Q: The target is a Gcp-like domain-containing protein from the Patescibacteria group: MEKNYLFLNTVNKDFPSFIIFNARGDFLFSEKFIPKQENIIEKLKTFFKKSKIKKEGISAILAIEGPGSFSGSRAGVTLANSFNFLFNTPVLGIKDSGDPVKKQIDKNMDKLKKIKASSTAKVYYKYPPNVT

The starting design is an 88-residue minibinder: MVEKEFIEELEELIEEFEKEEEPSKEEVLDFIKEARKILKKYRDKEWVKGFGEELGQYREAYKEGKVLAEEILEALKIFLEMLKEMGN

Predicted complex (target, then binder):
């Protein structure tokens, strides 16, 4: 009944890094962290504990593919795809439109509900982000 | 189990690769090739296909100068840590 989704972002510094949201697009829990200063997997484990939502309760992942910004731009995509490989969690990769994050989630909700378990995000962009 | 053996093999490969301070393009491509060979030993696992395809994307992007060796290494380490911390 209550399907939850995970937003993963290591690309846009103005957005939360993690958001759990429901099928209506309501944010249930969100967190921001500083890439390269914090281990992304340790942060994600803590995030699930704080939210009291188990990783098994995530029906699909929405991941920002780019265009890149500061650092760790591929870590969120790579983490999302690892969820797919290990747990068959569908992944929808999107490009950052520049709209507020809520609007981007709402625009992609119907597609996110319908993507196949084999769906993953792209790990490369034509214009990679600056590393410094 | 099988995941443990895979993790150990790939970690050993990574350790050997990291001994190179400035690996050549050929050395990076050989590293990816060896990582894919390790994956093929475990092809009965569902995650091998997906991760193998991701490594293939990295290999092609690297050949074209579109990703850095460090980004490929980060991806391998993230997958290994996920397998260790959240697998099973």
């Amino acid at each position: 009944m209550e399907k939850n989704y995970l937003f993963l972002n290591t690309v846009n510094k103005d957005f939360p890094s993690f958001i759990i949201f429901n099928a209506r697009g309501d944010f249930l829990f969100s967190e921001k962290f500083i890439p390269k200063q914090e281990n992304i997997i340790e942060k994600l484990k803590t995030f699930f504990k704080k939210s009291k939502i188990k990783k098994e309760g995530i029906s699909a992942i929405l991941a920002i593919e780019g265009p890149g910004s500061f650092s760790g731009s591929r870590a969120g995509v790579t983490l999302a795809n690892s969820f797919n490989f290990l747990f068959n969690t569908p992944v929808l990769g999107i490009k950052d439109s520049g709209d507020p994050v809520k609007k981007q989630i709402d625009k992609n909700m119907d597609k996110l509900k319908k993507i196949k378990a084999s769906s993953t995000a792209k790990v490369y962009y034509k214009y990679p982000p600056n590393v410094t | 189990m099988v995941e443990k053996e895979f993790i150990e093999e790939l970690e050993e490969l990574i350790e050997e690769f990291e001994k190179e301070e400035e690996p050549s393009k050929e050395e990076v491509l050989d590293f990816i090739k060896e990582a894919r060979k390790i994956l093929k030993k475990y092809r009965d696992k569902e995650w091998v296909k997906g991760f193998g395809e991701e490594l293939g994307q990295y290999r092609e992007a690297y050949k074209e100068g579109k990703v850095l060796a460090e980004e490929i290494l980060e991806a391998l380490k993230i997958f290994l840590e996920m397998l260790k911390e959240m697998g099973n």

Where do they meet?

A: The binder's third and fourth helices lie against target helices bearing Ile41, Thr78 and Phe85, and a loop around Val123. All structures and binding outcomes here are a model's predictions, not measurements.

Q: What does G50K+K66L+I78F do?

A: Binder Gly50 grazes target Phe85, Lys66 meets Tyr124, and Ile78 rests against Ala75, Thr78 and Leu79. The variant is predicted to bind far worse. No reliable pose emerges; crowding by the new ring is one possible cause.

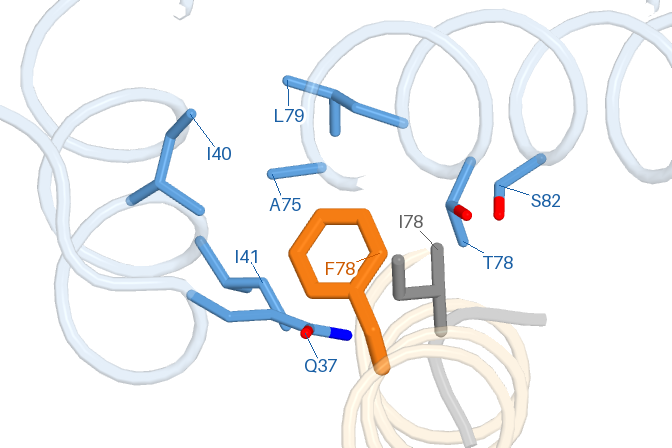
I78F near target Ala75 and Leu79, with the old side chain gray, the new orange and target residues blue. The close-ups each come from a single predicted structure, whose polar contacts are dashed; the discussion ignores those that don't recur across predictions.

Q: And G50L+E85Y?

A: Binder Gly50 borders target Phe85, while Glu85 touches Ile41 and forms a salt bridge with Lys45. Predicted affinity is lower. The leucine reaches Phe85 and the tyrosine Ile41, Lys45 and Lys55, perhaps too little to repay the lost charge pair.

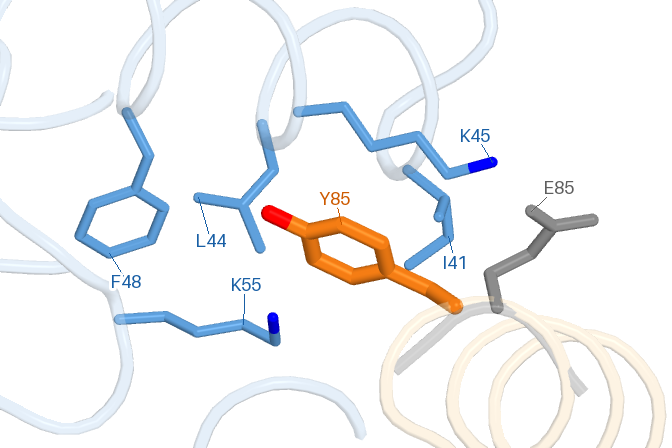
E85Y near target Ile41, Lys45 and Lys55.

Q: What about E54I+Q57N+E81Q?

A: Binder Glu54 and Glu81 hydrogen-bond to target Asn81 and Asn39 respectively, and Gln57 touches Val123. The predicted effect is strongly negative. Both bonds vanish, along with contacts to target Val123 and Tyr124, which probably loosens the interface.

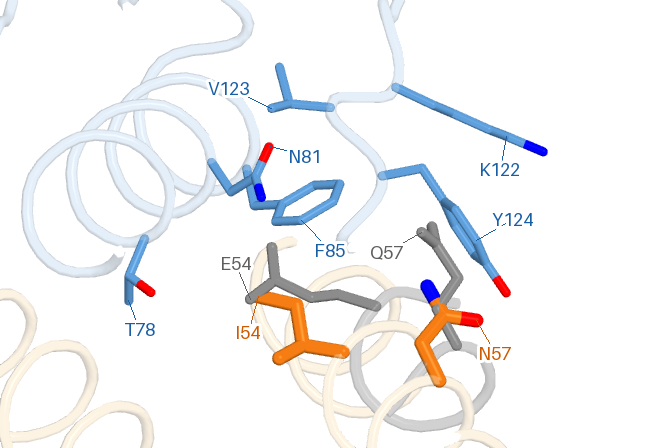
E54I+Q57N near target Asn81, Phe85 and Val123.

Q: How does F51Y+E54Y+M82Y fare?

A: Binder Phe51 and Glu54 touch target Phe85, and Met82 nestles among Ile41, Leu79 and Phe83. Predicted affinity is much lower. The binder cannot be placed confidently, possibly because that greasy hollow cannot take a rigid, polar-tipped ring.

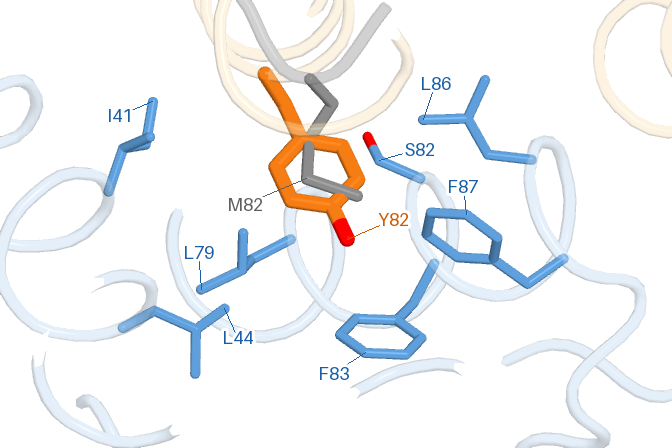
M82Y near target Ile41, Leu79 and Phe83.

Q: And Y58I+I78K+E81K?

A: Binder Tyr58 hydrogen-bonds to target Thr78, Ile78 covers Leu79, and Glu81 bonds to Asn39. This variant is predicted to bind much worse. Its placement is uncertain, though burying a charge at binder position 78 is a plausible cost.

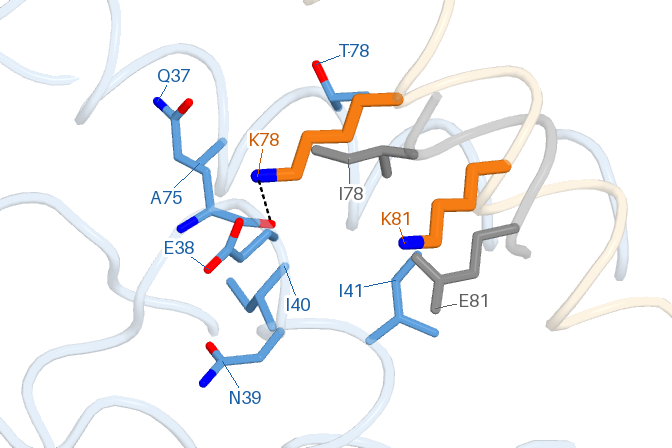
I78K+E81K near target Asn39, Ile41 and Thr78.

Q: What happens with K66L+I78L+M86F?

A: Binder loop residue Lys66 touches target Tyr124. On the fourth helix, Ile78 meets target Ala75, Thr78 and Leu79, and Met86 meets Lys45, Lys55 and Phe87. The predicted effect is positive, making this the working design. Leu66 now lies against target Tyr125 and Pro128, Leu78 adds Ile41, and Phe86 adds Leu44. Fuller hydrophobic packing probably helps, but no single change can be credited.

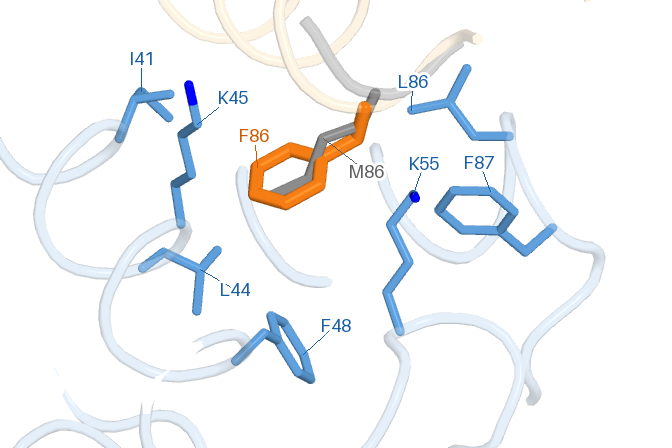
M86F near target Leu44, Lys45 and Phe87.

Q: From there, what does F6L+E54R+G65F do?

A: Binder Phe6, on the first helix, touches target Phe85; Glu54 bonds to Thr78 and Asn81; Gly65 skims Pro129. Predicted affinity is far lower. The binder shifts, and neither Arg54 nor Phe65 finds a lasting partner, suggesting the glutamate's bonds matter.

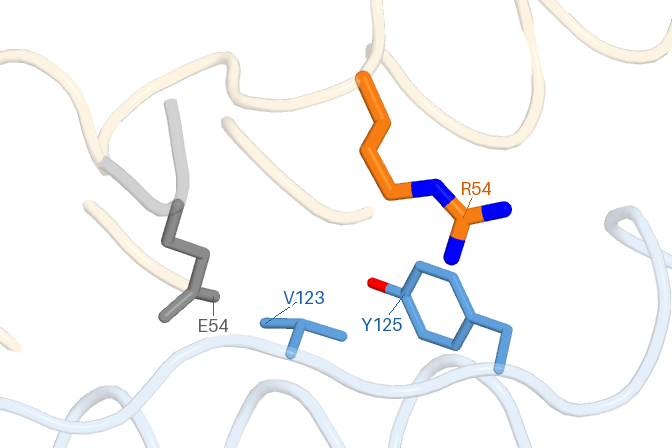
E54R near target Val123 and Tyr125, with the old binder laid onto the new pose.

Q: And W47H+F51K+G65L?

A: Binder Trp47 and Gly65 brush target Phe85 and Pro129, while Phe51 touches Thr78 and shares a backbone bond with Asn81. The predicted effect is sharply negative. Without a dependable pose, lost aromatic packing is only a guess at the cause.

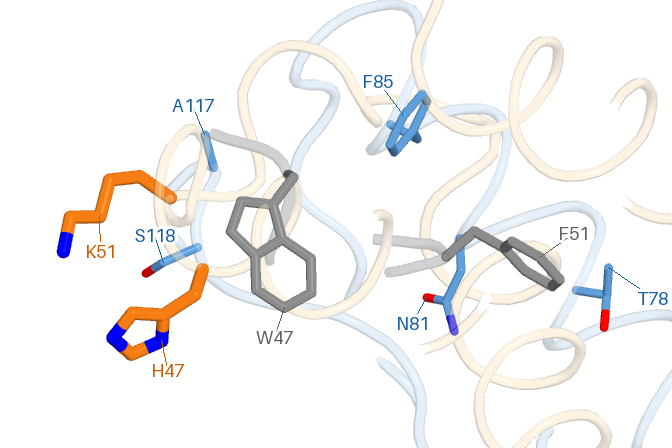
W47H+F51K near target Thr78 and Phe85, laid onto the earlier pose.

Q: What about Q57F+F86G?

A: Binder Gln57 skirts the target's Val123 loop, and Phe86 sits among Leu44, Lys45, Lys55 and Phe87. The variant is predicted to bind far worse. No clear pose results; glycine presumably leaves the ring's niche empty, though Q57F may contribute.

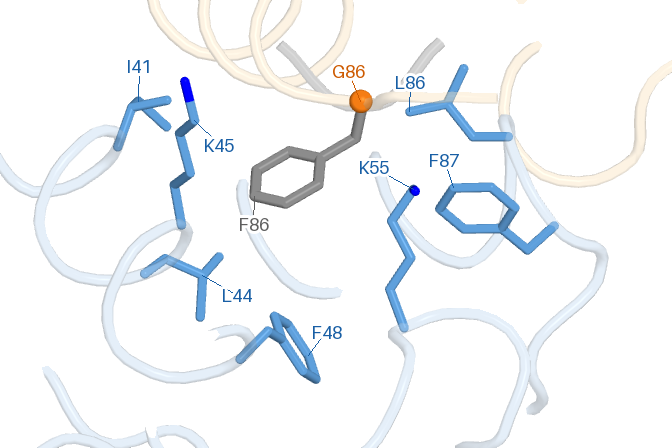
F86G near target Leu44 and Phe87, laid onto the earlier pose.

Q: How about F6M+L78F?

A: Binder Phe6 touches target Phe85, and Leu78 contacts Ile41, Ala75, Thr78 and Leu79. Predicted affinity is much lower. Met6 keeps its partner, while Phe78 trades target Ala75 for Ile40, hinting that a ring seats differently there.

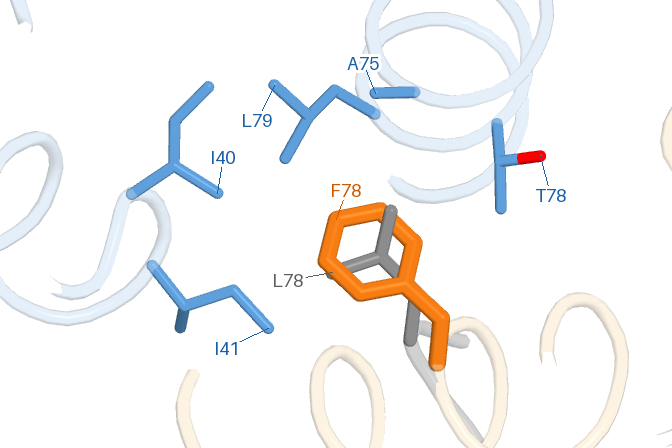
L78F near target Ile40, Ile41 and Ala75.

Q: And Q57E+M82E?

A: Binder Gln57 borders the target loop, and Met82 lies among Ile41, Leu44, Leu79, Ser82 and Phe83. A large negative effect is predicted. The pose is unresolved, but burying a carboxylate in that hollow is probably costly.

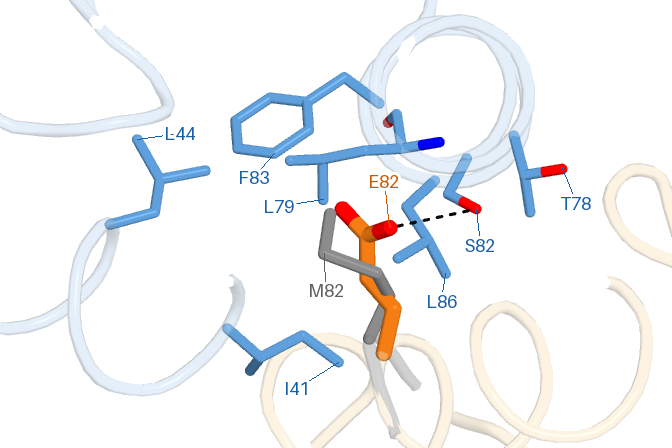
M82E near target Leu44, Leu79 and Phe83.

Q: What does F6H+L78Y do?

A: Binder Phe6 leans on target Phe85, and Leu78 on the patch around Leu79. This variant is predicted to bind worse. His6 loses its contact, while Tyr78 keeps the patch and adds target Ile40. Either that loss or the ring's bulk could be responsible.

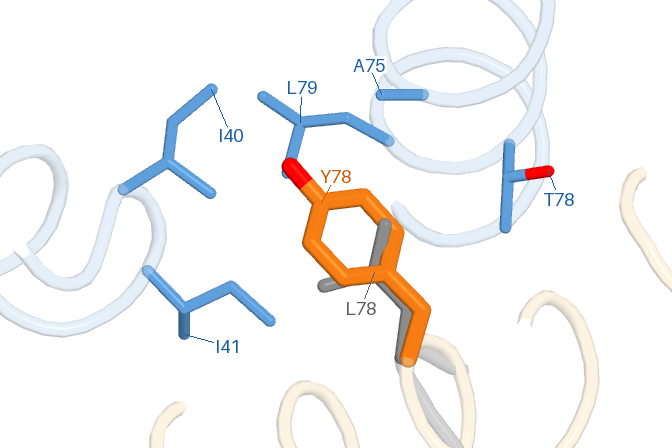
L78Y near target Ile40, Ala75 and Leu79.

Q: And G50N+Y58H+E64D?

A: On the binder's third helix, Gly50's backbone bonds to target Asn84, Tyr58 touches Arg74 and Val123, and Glu64 has no regular partner. Predicted affinity is lower. Asn50 bonds to target Asn84 and His58 to Tyr125, but reduced packing against Val123 may outweigh those bonds.

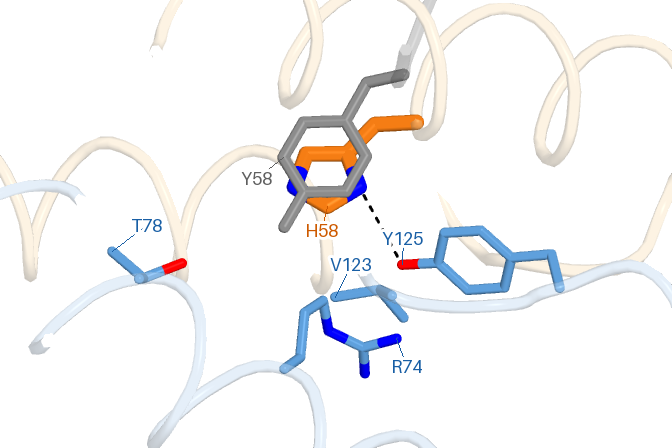
Y58H near target Arg74, Val123 and Tyr125.

Q: What about V48S+K49R?

A: Binder Val48 makes no lasting target contact, and Lys49 only brushes Asn84 and Phe85. The variant is predicted to bind better, and both changes join the working design. Ser48 stays uninvolved, while Arg49 hydrogen-bonds to target Asn84 and Asn88. Arginine's several donors are the likelier explanation, though the changes come together.

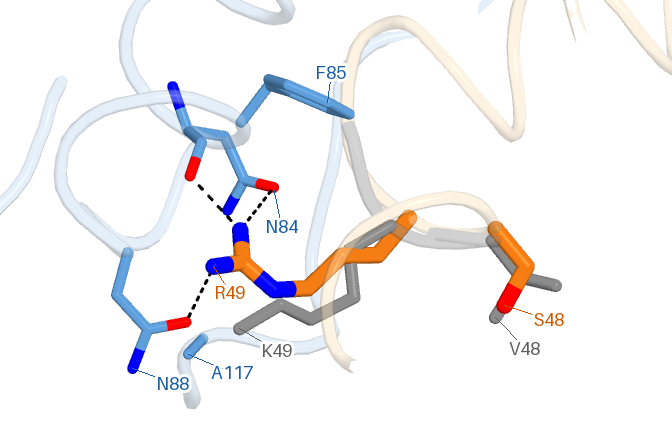
V48S+K49R near target Asn84 and Asn88.

Q: How does R43P+W47K+Q57N fare?

A: Binder loop residue Arg43 rests on target Phe85, which Trp47 grazes, and Gln57 skims Lys122, Val123 and Tyr125. Predicted affinity is higher, so all three are kept. Pro43 leaves the interface, while binder Lys47 and Tyr42 take up Phe85. Asn57 settles against target Lys122 and Val123, and Arg49 swaps its Asn88 bond for Ser118's backbone. A closer fit to that loop may explain the gain.

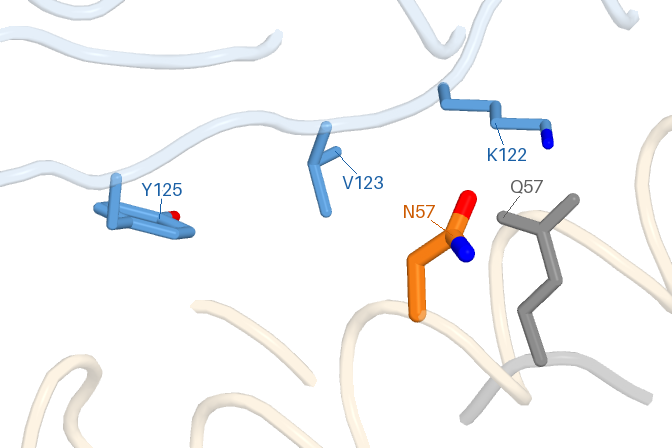
Q57N near target Lys122, Val123 and Tyr125.

Q: And F51T+E71G?

A: Binder Phe51 lightly touches target Thr78 and Asn81, and Glu71 bonds to Tyr125 and Arg74's backbone. The predicted effect is negative. Gly71 bonds to Arg74 through its own backbone but has no side chain for Tyr125, plausibly weakening the hold on the loop.

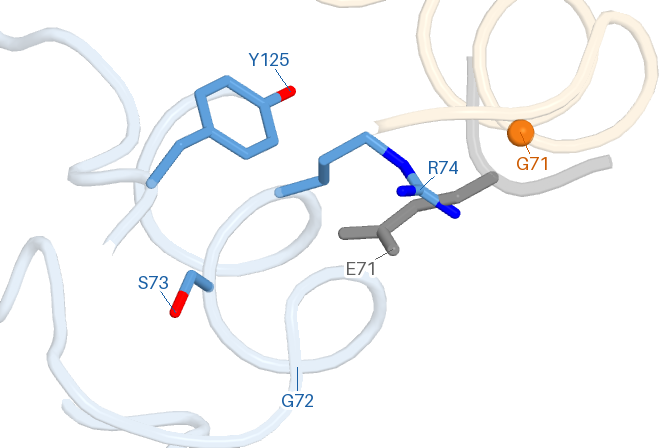
E71G near target Arg74 and Tyr125.

Q: What about F6L+Y58M+L66M?

A: Binder Phe6 touches target Phe85, Tyr58 covers Val123 and Tyr125, and Leu66 meets Tyr125, Tyr127 and Pro128. Predicted affinity is far lower. Leu6 and Met66 keep those partners, but Met58 hardly reaches the target and binder Glu71 loses its Tyr125 bond, so the missing tyrosine is a likely contributor.

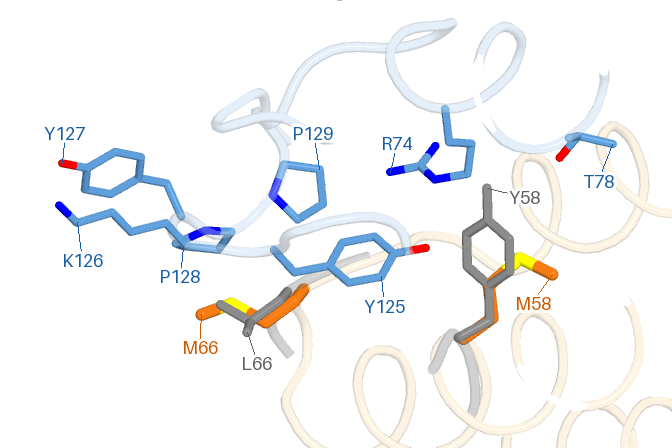
Y58M+L66M near target Tyr125, Tyr127 and Pro128.

Q: Which design comes out best overall?

A: The one carrying R43P+W47K+V48S+K49R+Q57N+K66L+I78L+M86F, predicted to bind far better than the start, with a confidently modelled interface: MVEKEFIEELEELIEEFEKEEEPSKEEVLDFIKEARKILKKYPDKEKSRGFGEELGNYREAYKEGLVLAEEILEALKLFLEMLKEFGN

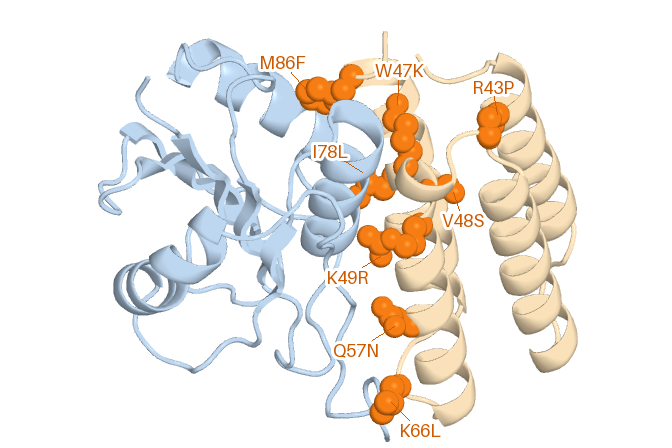
The final complex, with the target pale blue, the binder pale orange and changed side chains as orange spheres.

Q: So what does this target want from a binder?

A: The predictions favor a hydrophobic face of binder Leu78, Met82 and Phe86 against target Ile41, Leu44, Leu79, Phe83 and Phe87, with binder Phe6, Tyr42 and Phe79 around target Phe85. At the target loop, they favor aromatic Tyr58 and aliphatic Leu66 against Tyr125. Polar side chains complete the fit: binder Glu54 bonds to target Thr78 and Asn81, Glu71 to Arg74 and Tyr125, and Arg49 to Ser118.

They disfavor rings or charges at binder positions 78 and 82, glycine at 71 or 86, and replacing Phe6, Glu54, Tyr58 or the salt-bridging Glu85. Every variant combines changes, so these are inferences: K66L and Q57N each appear in both a predicted loss and a predicted gain.